Side-chain swaps in a minibinder against polybromo-1

The most distinctive residue of this site on protein polybromo-1 is an asparagine, the one bromodomains typically use to recognize acetylated lysine. Around it lie aromatic and aliphatic side chains, with several arginines farther along the surface.

Target sequence: MHHHHHHSSGVDLGTENLYFQSMSGISPKKSKYMTPMQQKLNEVYEAVKNYTDKRGRRLSAIFLRLPSRSELPDYYLTIKKPMDMEKIRSHMMANKYQDIDSMVEDFVMMFNNACTYNEPESLIYKDALVLHKVLLETRRDLEGD

Starting binder, 63 residues: PPPRPFQFLFKMYLAIFRRLLRLQARRENNDDDDDGEEIDEEIRELREQLRDMREMMREYMAQ

Predicted complex (target, then binder):
């Protein structure tokens, strides 16, 4: 690269194969080529993230990212294995999920944490139950393929 | 015993709001054009998250 003409403005959108998403001088866009397993993982993740109730609220908002230990110390004393959707997403993007069930286990951990920390009458508890159902329905719809 | 559900939700909201403020300050001081687009996208996402959390608080208060 040390002897480079003016860089062409071409952005490599959706390259075939699992070409590196990083540094080749081409920024990946919103969509990328994925293996069939990666596509299923992404579909499950997006189904939970994008679910809206009949009033139009995305239920996932509270689950996207936990505040730090310094911001919520009592939570971390109560919850032994914290989980949020940012951690799940990072694990997915790093290709660390070997199958759909592994991702489902992390989501279930997250929803169980919510139901452990919050009382059954709370909106957070109820939202966790709804999203858990969305998760399982999405997995079921993808199975048998 | 765990905190009351509204207090927990409000603490979560404030934590995300503080994150937005820090990111906006970082954006104002950013000299690197390449980083600015990424910061702007995160700001937009945090604003959407905060909007959804405000709606959640409204639903909680309506019960």
């Amino acid at each position: 690269m040390h002897h480079h003409h003016h860089h062409s403005s071409g952005v490599d959108l959706g390259t075939e194969n699992l070409y590196f998403q990083s540094m080749s001088g081409i920024s990946p866009k919103k969509s990328k080529y994925m293996t069939p397993m990666q596509q299923k993982l992404n579909e499950v993740y997006e189904a939970v993230k994008n679910y809206t109730d009949k009033r139009g609220r995305r239920l996932s908002a509270i689950f996207l990212r936990l505040p730090s230990r310094s911001e919520l110390p009592d939570y971390y004393l109560t919850i032994k294995k914290p989980m949020d959707m940012e951690k799940i997403r990072s694990h997915m993007m790093a290709n660390k999920y070997q199958d759909i069930d592994s991702m489902v286990e992390d989501f279930v951990m997250m929803f169980n944490n919510a139901c452990t920390y919050n009382e059954p009458e709370s909106l957070i508890y109820k939202d966790a139950l709804v999203l858990h159902k969305v998760l399982l329905e999405t997995r079921r719809d993808l199975e048998g393929d | 015993p765990p905190p009351r559900p509204f207090q927990f939700l409000f603490k979560m909201y404030l934590a995300i709001f503080r994150r937005l403020l820090r990111l906006q300050a970082r954006r104002e001081n950013n000299d690197d054009d390449d980083d600015g687009e990424e910061i702007d996208e995160e700001i937009r996402e945090l604003r959407e998250q905060l909007r959804d959390m405000r709606e959640m608080m409204r639903e909680y208060m309506a019960q």

All structures and binding effects here, however plausible, were computed rather than measured. Every swap was made in the binder, on whichever design was the running best.

The first trial changed glutamine 49 to lysine and tyrosine 60 to phenylalanine. Taken together, the swaps gave a variant predicted to bind less tightly than the starting design. In the second helix, Gln49 had hydrogen-bonded to the backbone of target Ala61 and touched Leu64, while Tyr60 lay against target Leu123. Lysine brought a positive charge near arginines and phenylalanine dropped a hydroxyl, but the variant had no reliable pose to show what mattered.

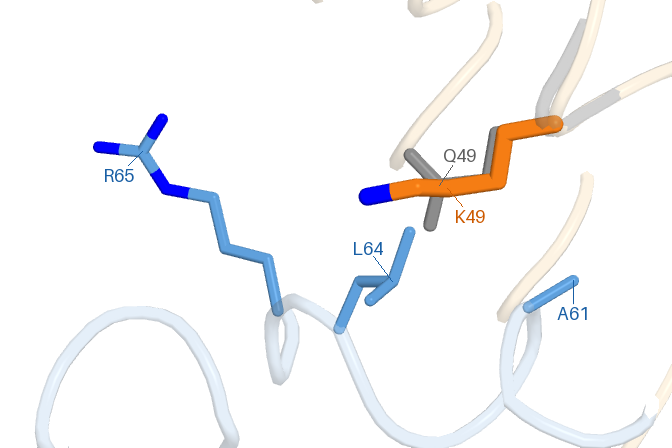
Glutamine 49 to lysine, laid onto the earlier pose near target Ala61, Leu64 and Arg65, with the old side chain gray, the new one orange and target residues blue. Each close-up shows one of several predicted models, with close polar atoms joined by dashes; the discussion ignores those that don't recur across predictions.

Next came lysine 11 to phenylalanine with glutamate 42 to aspartate. The pair made predicted binding weaker. Lys11, in the first helix, had rested on target Leu72, and Glu42 only grazed target Arg65. A ring beside a leucine sounded reasonable, yet the binder's placement became uncertain, and the old contacts did not explain why.

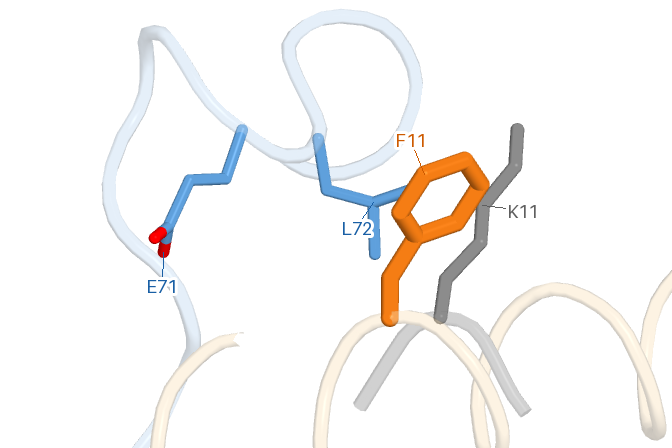
Lysine 11 to phenylalanine, beside target Glu71 and Leu72.

The bottom line on methionine 56 to aspartate was poorer predicted binding. Met56 had reached from the second helix to target Arg57, Leu123 and Ile124. No dependable pose emerged, but a short, charged side chain was probably a bad substitute among those greasy groups, even with an arginine nearby.

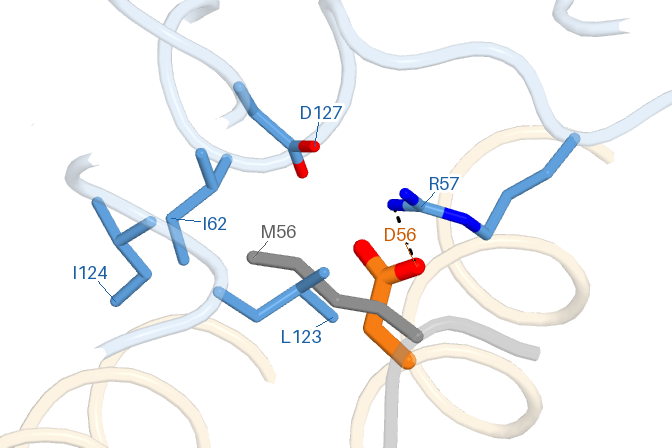
Methionine 56 to aspartate, among target Arg57, Ile62, Leu123, Ile124 and Asp127.

Carrying arginine 19 to tyrosine and glutamine 49 to isoleucine, the binder formed a weaker modelled interaction than the running best. Arg19, in the first helix, had touched target Arg65 despite their like charges. Tyrosine removed that repulsion, while isoleucine gave up the amide that bonded to target Ala61. The pose was unresolved, and neither swap could be singled out.

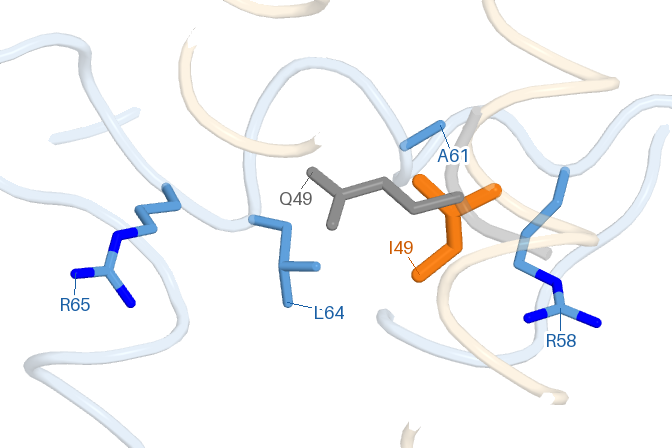
Glutamine 49 to isoleucine, near target Arg58, Ala61, Leu64 and Arg65.

Checked in silico, glutamine 49 to valine on its own looked like a downgrade. Again the model could not place the binder with confidence. Valine, short and branched near the backbone, presumably could not reproduce glutamine's fit against target Ala61 and Leu64.

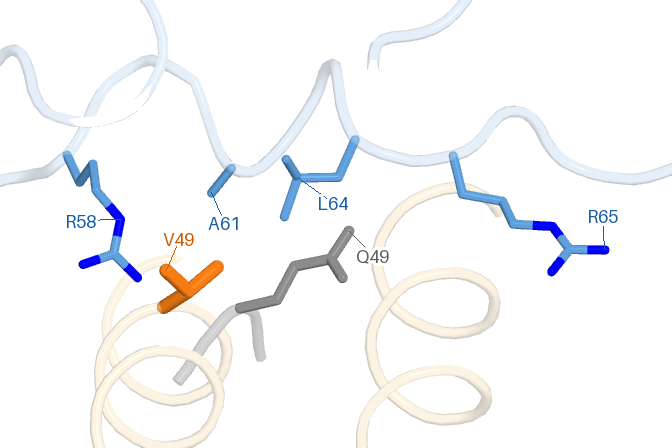
Glutamine 49 to valine, with target Arg58, Ala61, Leu64 and Arg65.

Isoleucine 16 to serine likely favored complex formation, by a large predicted margin. Ile16, in the first helix, had merely brushed target Arg65, and serine made no lasting target contact, though binder Met53 now met target Ala61. Removing bulk may have let the helices settle differently, but the contacts hardly explained so large an effect. This became the running best.

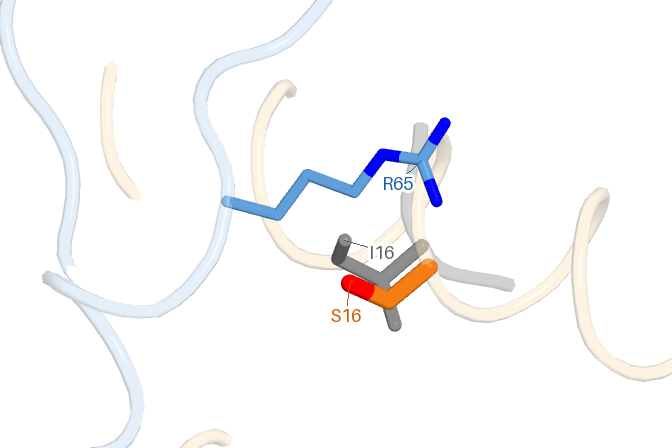
Isoleucine 16 to serine, near target Arg65.

With arginine 18 to valine and arginine 19 to lysine, the variant was expected to bind far less tightly than the running best. Arg18 had formed a salt bridge with target Glu71, which valine could not make. Lysine kept the positive charge beside target Arg65. The lost bridge was a plausible culprit, though with paired swaps and no trustworthy pose that remained a guess.

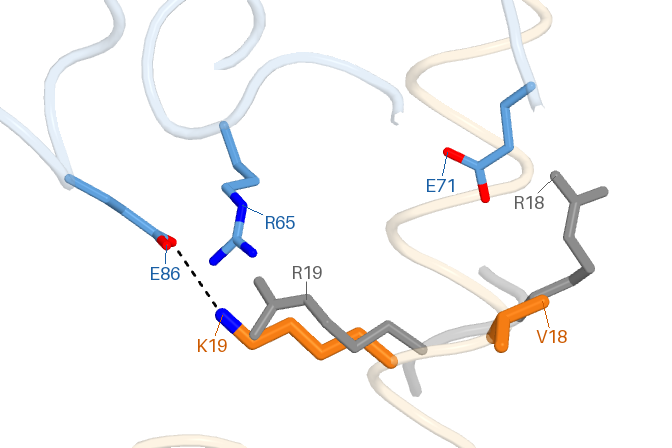
Arginine 18 to valine and arginine 19 to lysine, with target Arg65, Glu71 and Glu86.

Proline 3 to isoleucine plus arginine 18 to glutamate made computed binding much weaker. In the opening loop, isoleucine touched target Tyr117 as proline had. Glu18, however, put a negative charge beside target Glu71 where a salt bridge had been, and binder Asp52 lost contact with target Arg57. Both trials that removed Arg18 thus suggested a need for positive charge there, without isolating it.

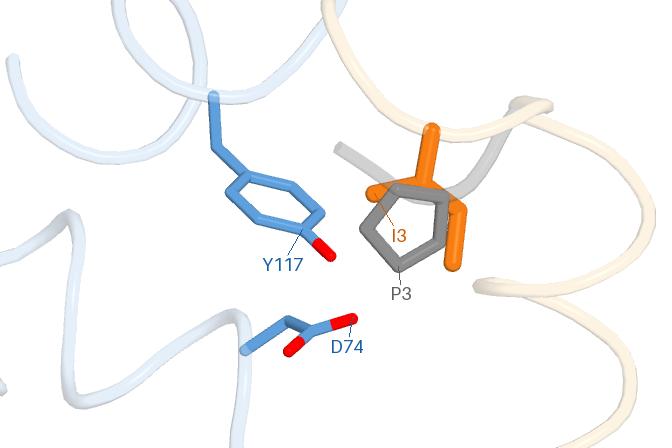
Proline 3 to isoleucine, near target Asp74 and Tyr117.

For leucine 9 to lysine with tyrosine 60 to asparagine, the verdict was far poorer predicted binding. Leu9 had leaned on target Ile62, and Tyr60 both touched target Leu123 and hydrogen-bonded to its backbone. The variant found no convincing pose. A charge against isoleucine could have been costly, as could asparagine's shorter reach.

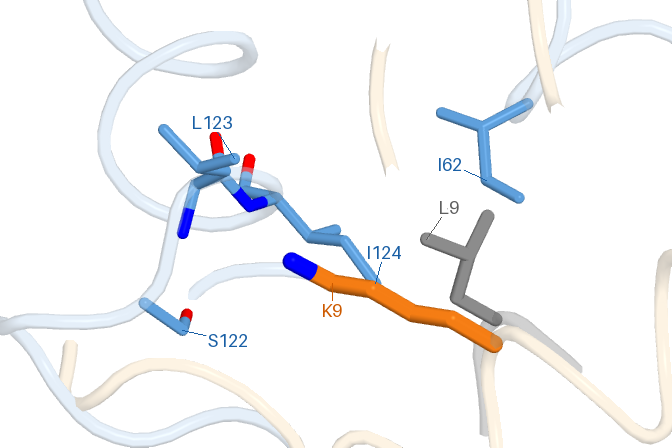
Leucine 9 to lysine, laid onto the earlier pose near target Ile62, Ser122, Leu123 and Ile124.

Bearing glutamine 49 to tyrosine and methionine 56 to valine, the binder had a much weaker predicted interaction with the target. Gln49 had sat against target Leu64, and Met56 spanned target Arg57, Leu123 and Ile124. The new pose was too uncertain to read. Valine, though greasy, shared aspartate's shortness, hinting that position 56 needed length, but the bulky tyrosine could equally have been responsible.

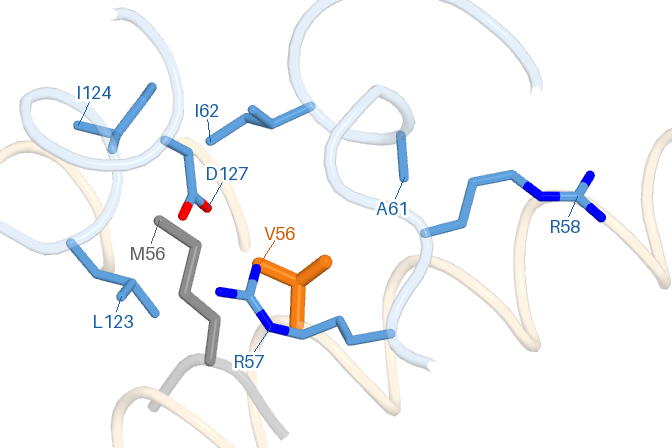
Methionine 56 to valine, with target Arg57, Ile62, Leu123 and Ile124 among the surrounding residues.

In the calculation, lysine 11 to threonine with glutamate 59 to aspartate looked like a downgrade. Threonine kept the contact with target Leu72. Glu59, late in the second helix, had bridged to target Arg55 and Arg57, whereas aspartate held only Arg55. It also escaped the like charge of target Asp53, but that relief may not have repaid the lost bridge.

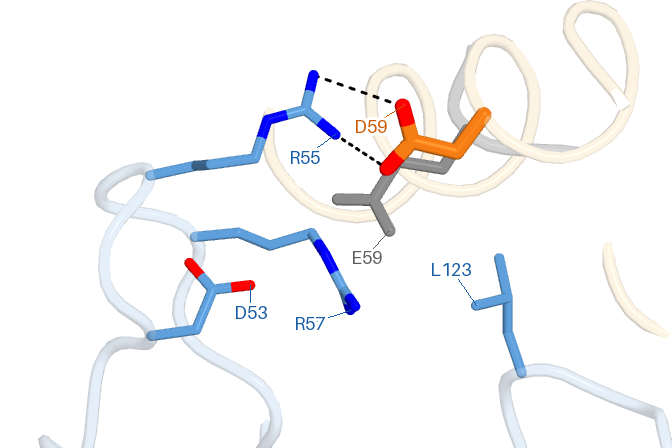
Glutamate 59 to aspartate, near target Asp53, Arg55, Arg57 and Leu123.

Aspartate 52 to threonine, together with glutamate 59 to aspartate, was predicted to disfavor complex formation strongly. Neutral Thr52 still touched target Arg57 and Ala61 but lost the salt bridge to Arg58, and Asp59 again bridged only to target Arg55. The binder shifted, and its Glu55 left target Arg57. Loosening both acidic anchors on this arginine-rich loop probably explained the drop.

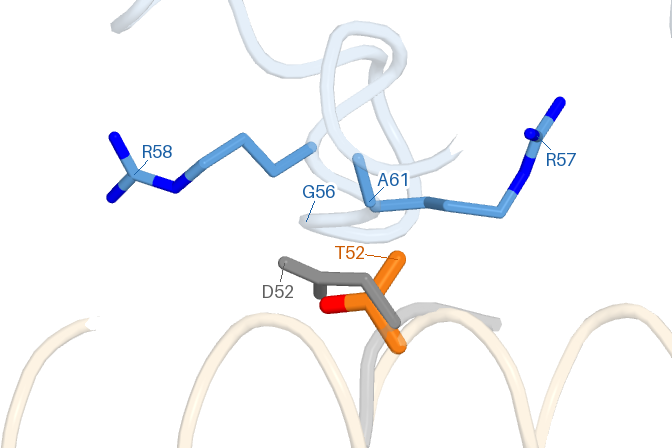
Aspartate 52 to threonine, by target Gly56, Arg57, Arg58 and Ala61.

Taken alone, phenylalanine 8 to methionine gave a variant expected to bind far less tightly. From the first helix, Phe8 had nestled among target Leu72, Tyr75, Tyr117 and Ile124. Methionine kept the others but missed Ile124. Binder Ala15 also left target Pro67, although Pro5 picked up target Asn118. A flexible chain apparently filled this aromatic pocket less well than a flat ring.

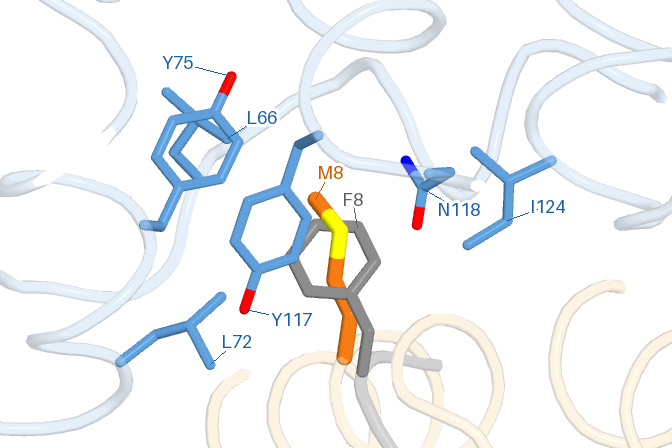
Phenylalanine 8 to methionine, among target Leu66, Leu72, Tyr75, Tyr117, Asn118 and Ile124.

Proline 5 to serine with aspartate 34 to glutamate made modelled binding much stronger. Pro5, at the start of the first helix, had touched target Ser122. Serine instead met target Asn118 and hydrogen-bonded to Glu119 through both side chain and backbone, and binder Arg4 added a backbone bond to that glutamate. Binder Phe8 and Met53 gained target Ile62, while Met53 left Ala61 and Met56 left Ile124.

Position 34 went from grazing target Gln21 to no stable contact. Serine, offering the hydroxyl and backbone NH that proline lacks, was therefore the likelier cause, though it was never tested alone. Both swaps were carried forward.

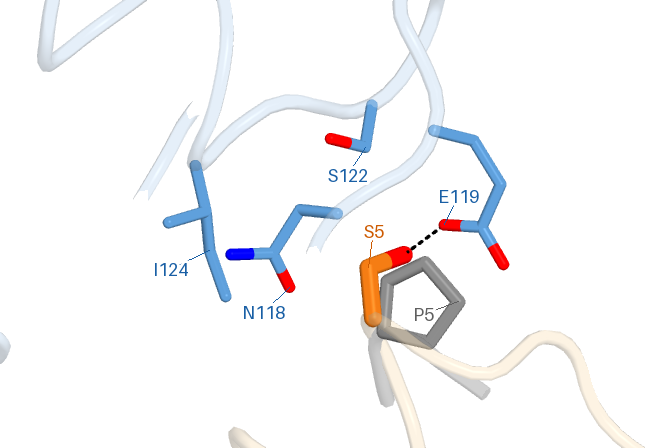
Proline 5 to serine, near target Asn118, Glu119, Ser122 and Ile124.

Glutamine 49 to lysine, this time by itself, came down to poorer predicted binding. Lysine kept the contact with target Ala61 but lost Leu64, and binder Arg19 parted from target Arg65. Glutamine's backbone hydrogen bond was already absent from the running best, so its fit against Leu64 seemed a better explanation across the variants tried here.

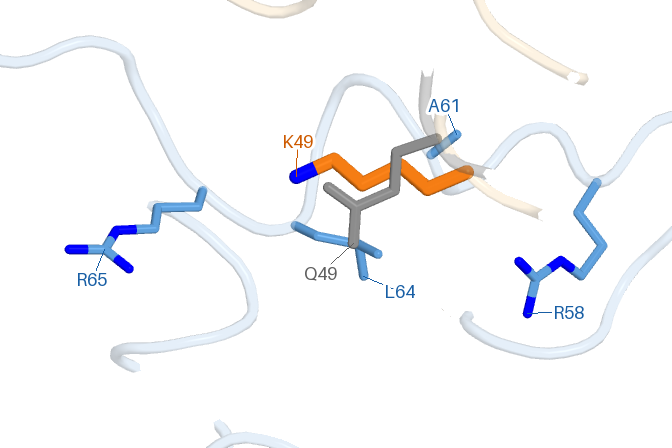
Glutamine 49 to lysine, beside target Arg58, Ala61, Leu64 and Arg65.

Carrying methionine 12 to threonine and glutamate 55 to methionine, the binder formed a stronger predicted interaction than the running best. In the first helix, Thr12 kept target Ile62 and Pro67 while giving up Arg65 and Leu66. Met55 lay along target Arg55 as well as Arg57, where glutamate had touched only the latter. Binder Phe8 gained target Pro67, Lys11 moved there from Leu72, and Asp52 gained target Ala61. Threonine may have made room, and methionine may have suited the arginines' hydrocarbon stems. The pair was kept, with the credit undivided.

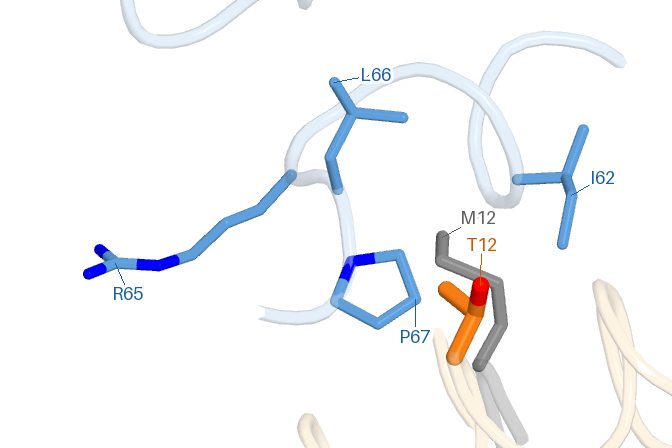
Methionine 12 to threonine, near target Ile62, Arg65, Leu66 and Pro67.

Run through the model, aspartate 35 to glutamate with glutamate 48 to glutamine looked like a wash. Position 35 had no persistent target contact either way. Gln48 traded a salt bridge with target Arg58 for a glancing touch, so that bridge seemed dispensable, perhaps because binder Asp52 paired with the same arginine. The running best stayed unchanged.

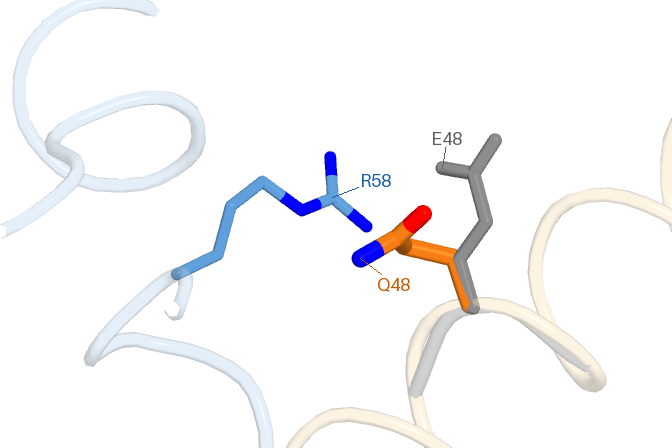
Glutamate 48 to glutamine, beside target Arg58.

The best design overall combined isoleucine 16 to serine, proline 5 to serine, aspartate 34 to glutamate, methionine 12 to threonine and glutamate 55 to methionine. It had a confidently modelled interface and was predicted to bind far better than the start.

Final sequence: PPPRSFQFLFKTYLASFRRLLRLQARRENNDDDEDGEEIDEEIRELREQLRDMRMMMREYMAQ

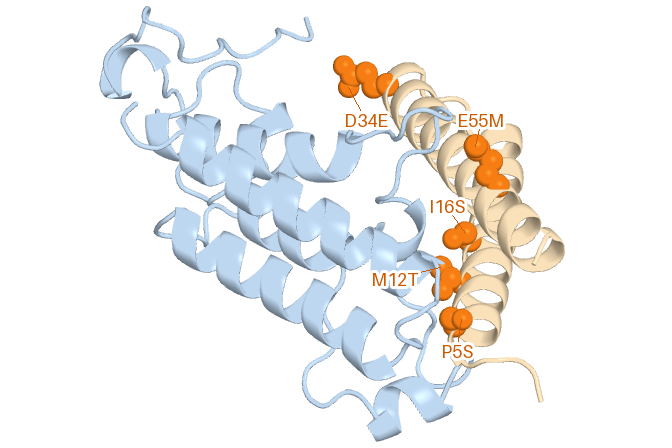
The whole final complex, with the target pale blue, the binder pale orange and the side chains that differ from the start as orange spheres.

For this target, the predictions favored an aromatic ring at binder position 8 in the pocket formed by target Leu72, Tyr75 and Tyr117, and a long hydrophobic side chain at 56 against target Leu123 and Ile124. They also preferred glutamine at 49 beside target Leu64, and small serine over bulky isoleucine at 16.

With less certainty, since the swaps came in pairs, they favored hydrogen-bond donors at 5 for target Glu119, leucine at 9 against target Ile62, threonine at 12, and arginine at 18 opposite target Glu71. Along the target's arginine loop they favored aspartate at 52, methionine at 55 and glutamate at 59. By the same predictions, the things to avoid were losing the ring at 8, shortening 56 or 59, removing the charge at 18 or 52, and putting lysine or a hydrophobic residue at 49.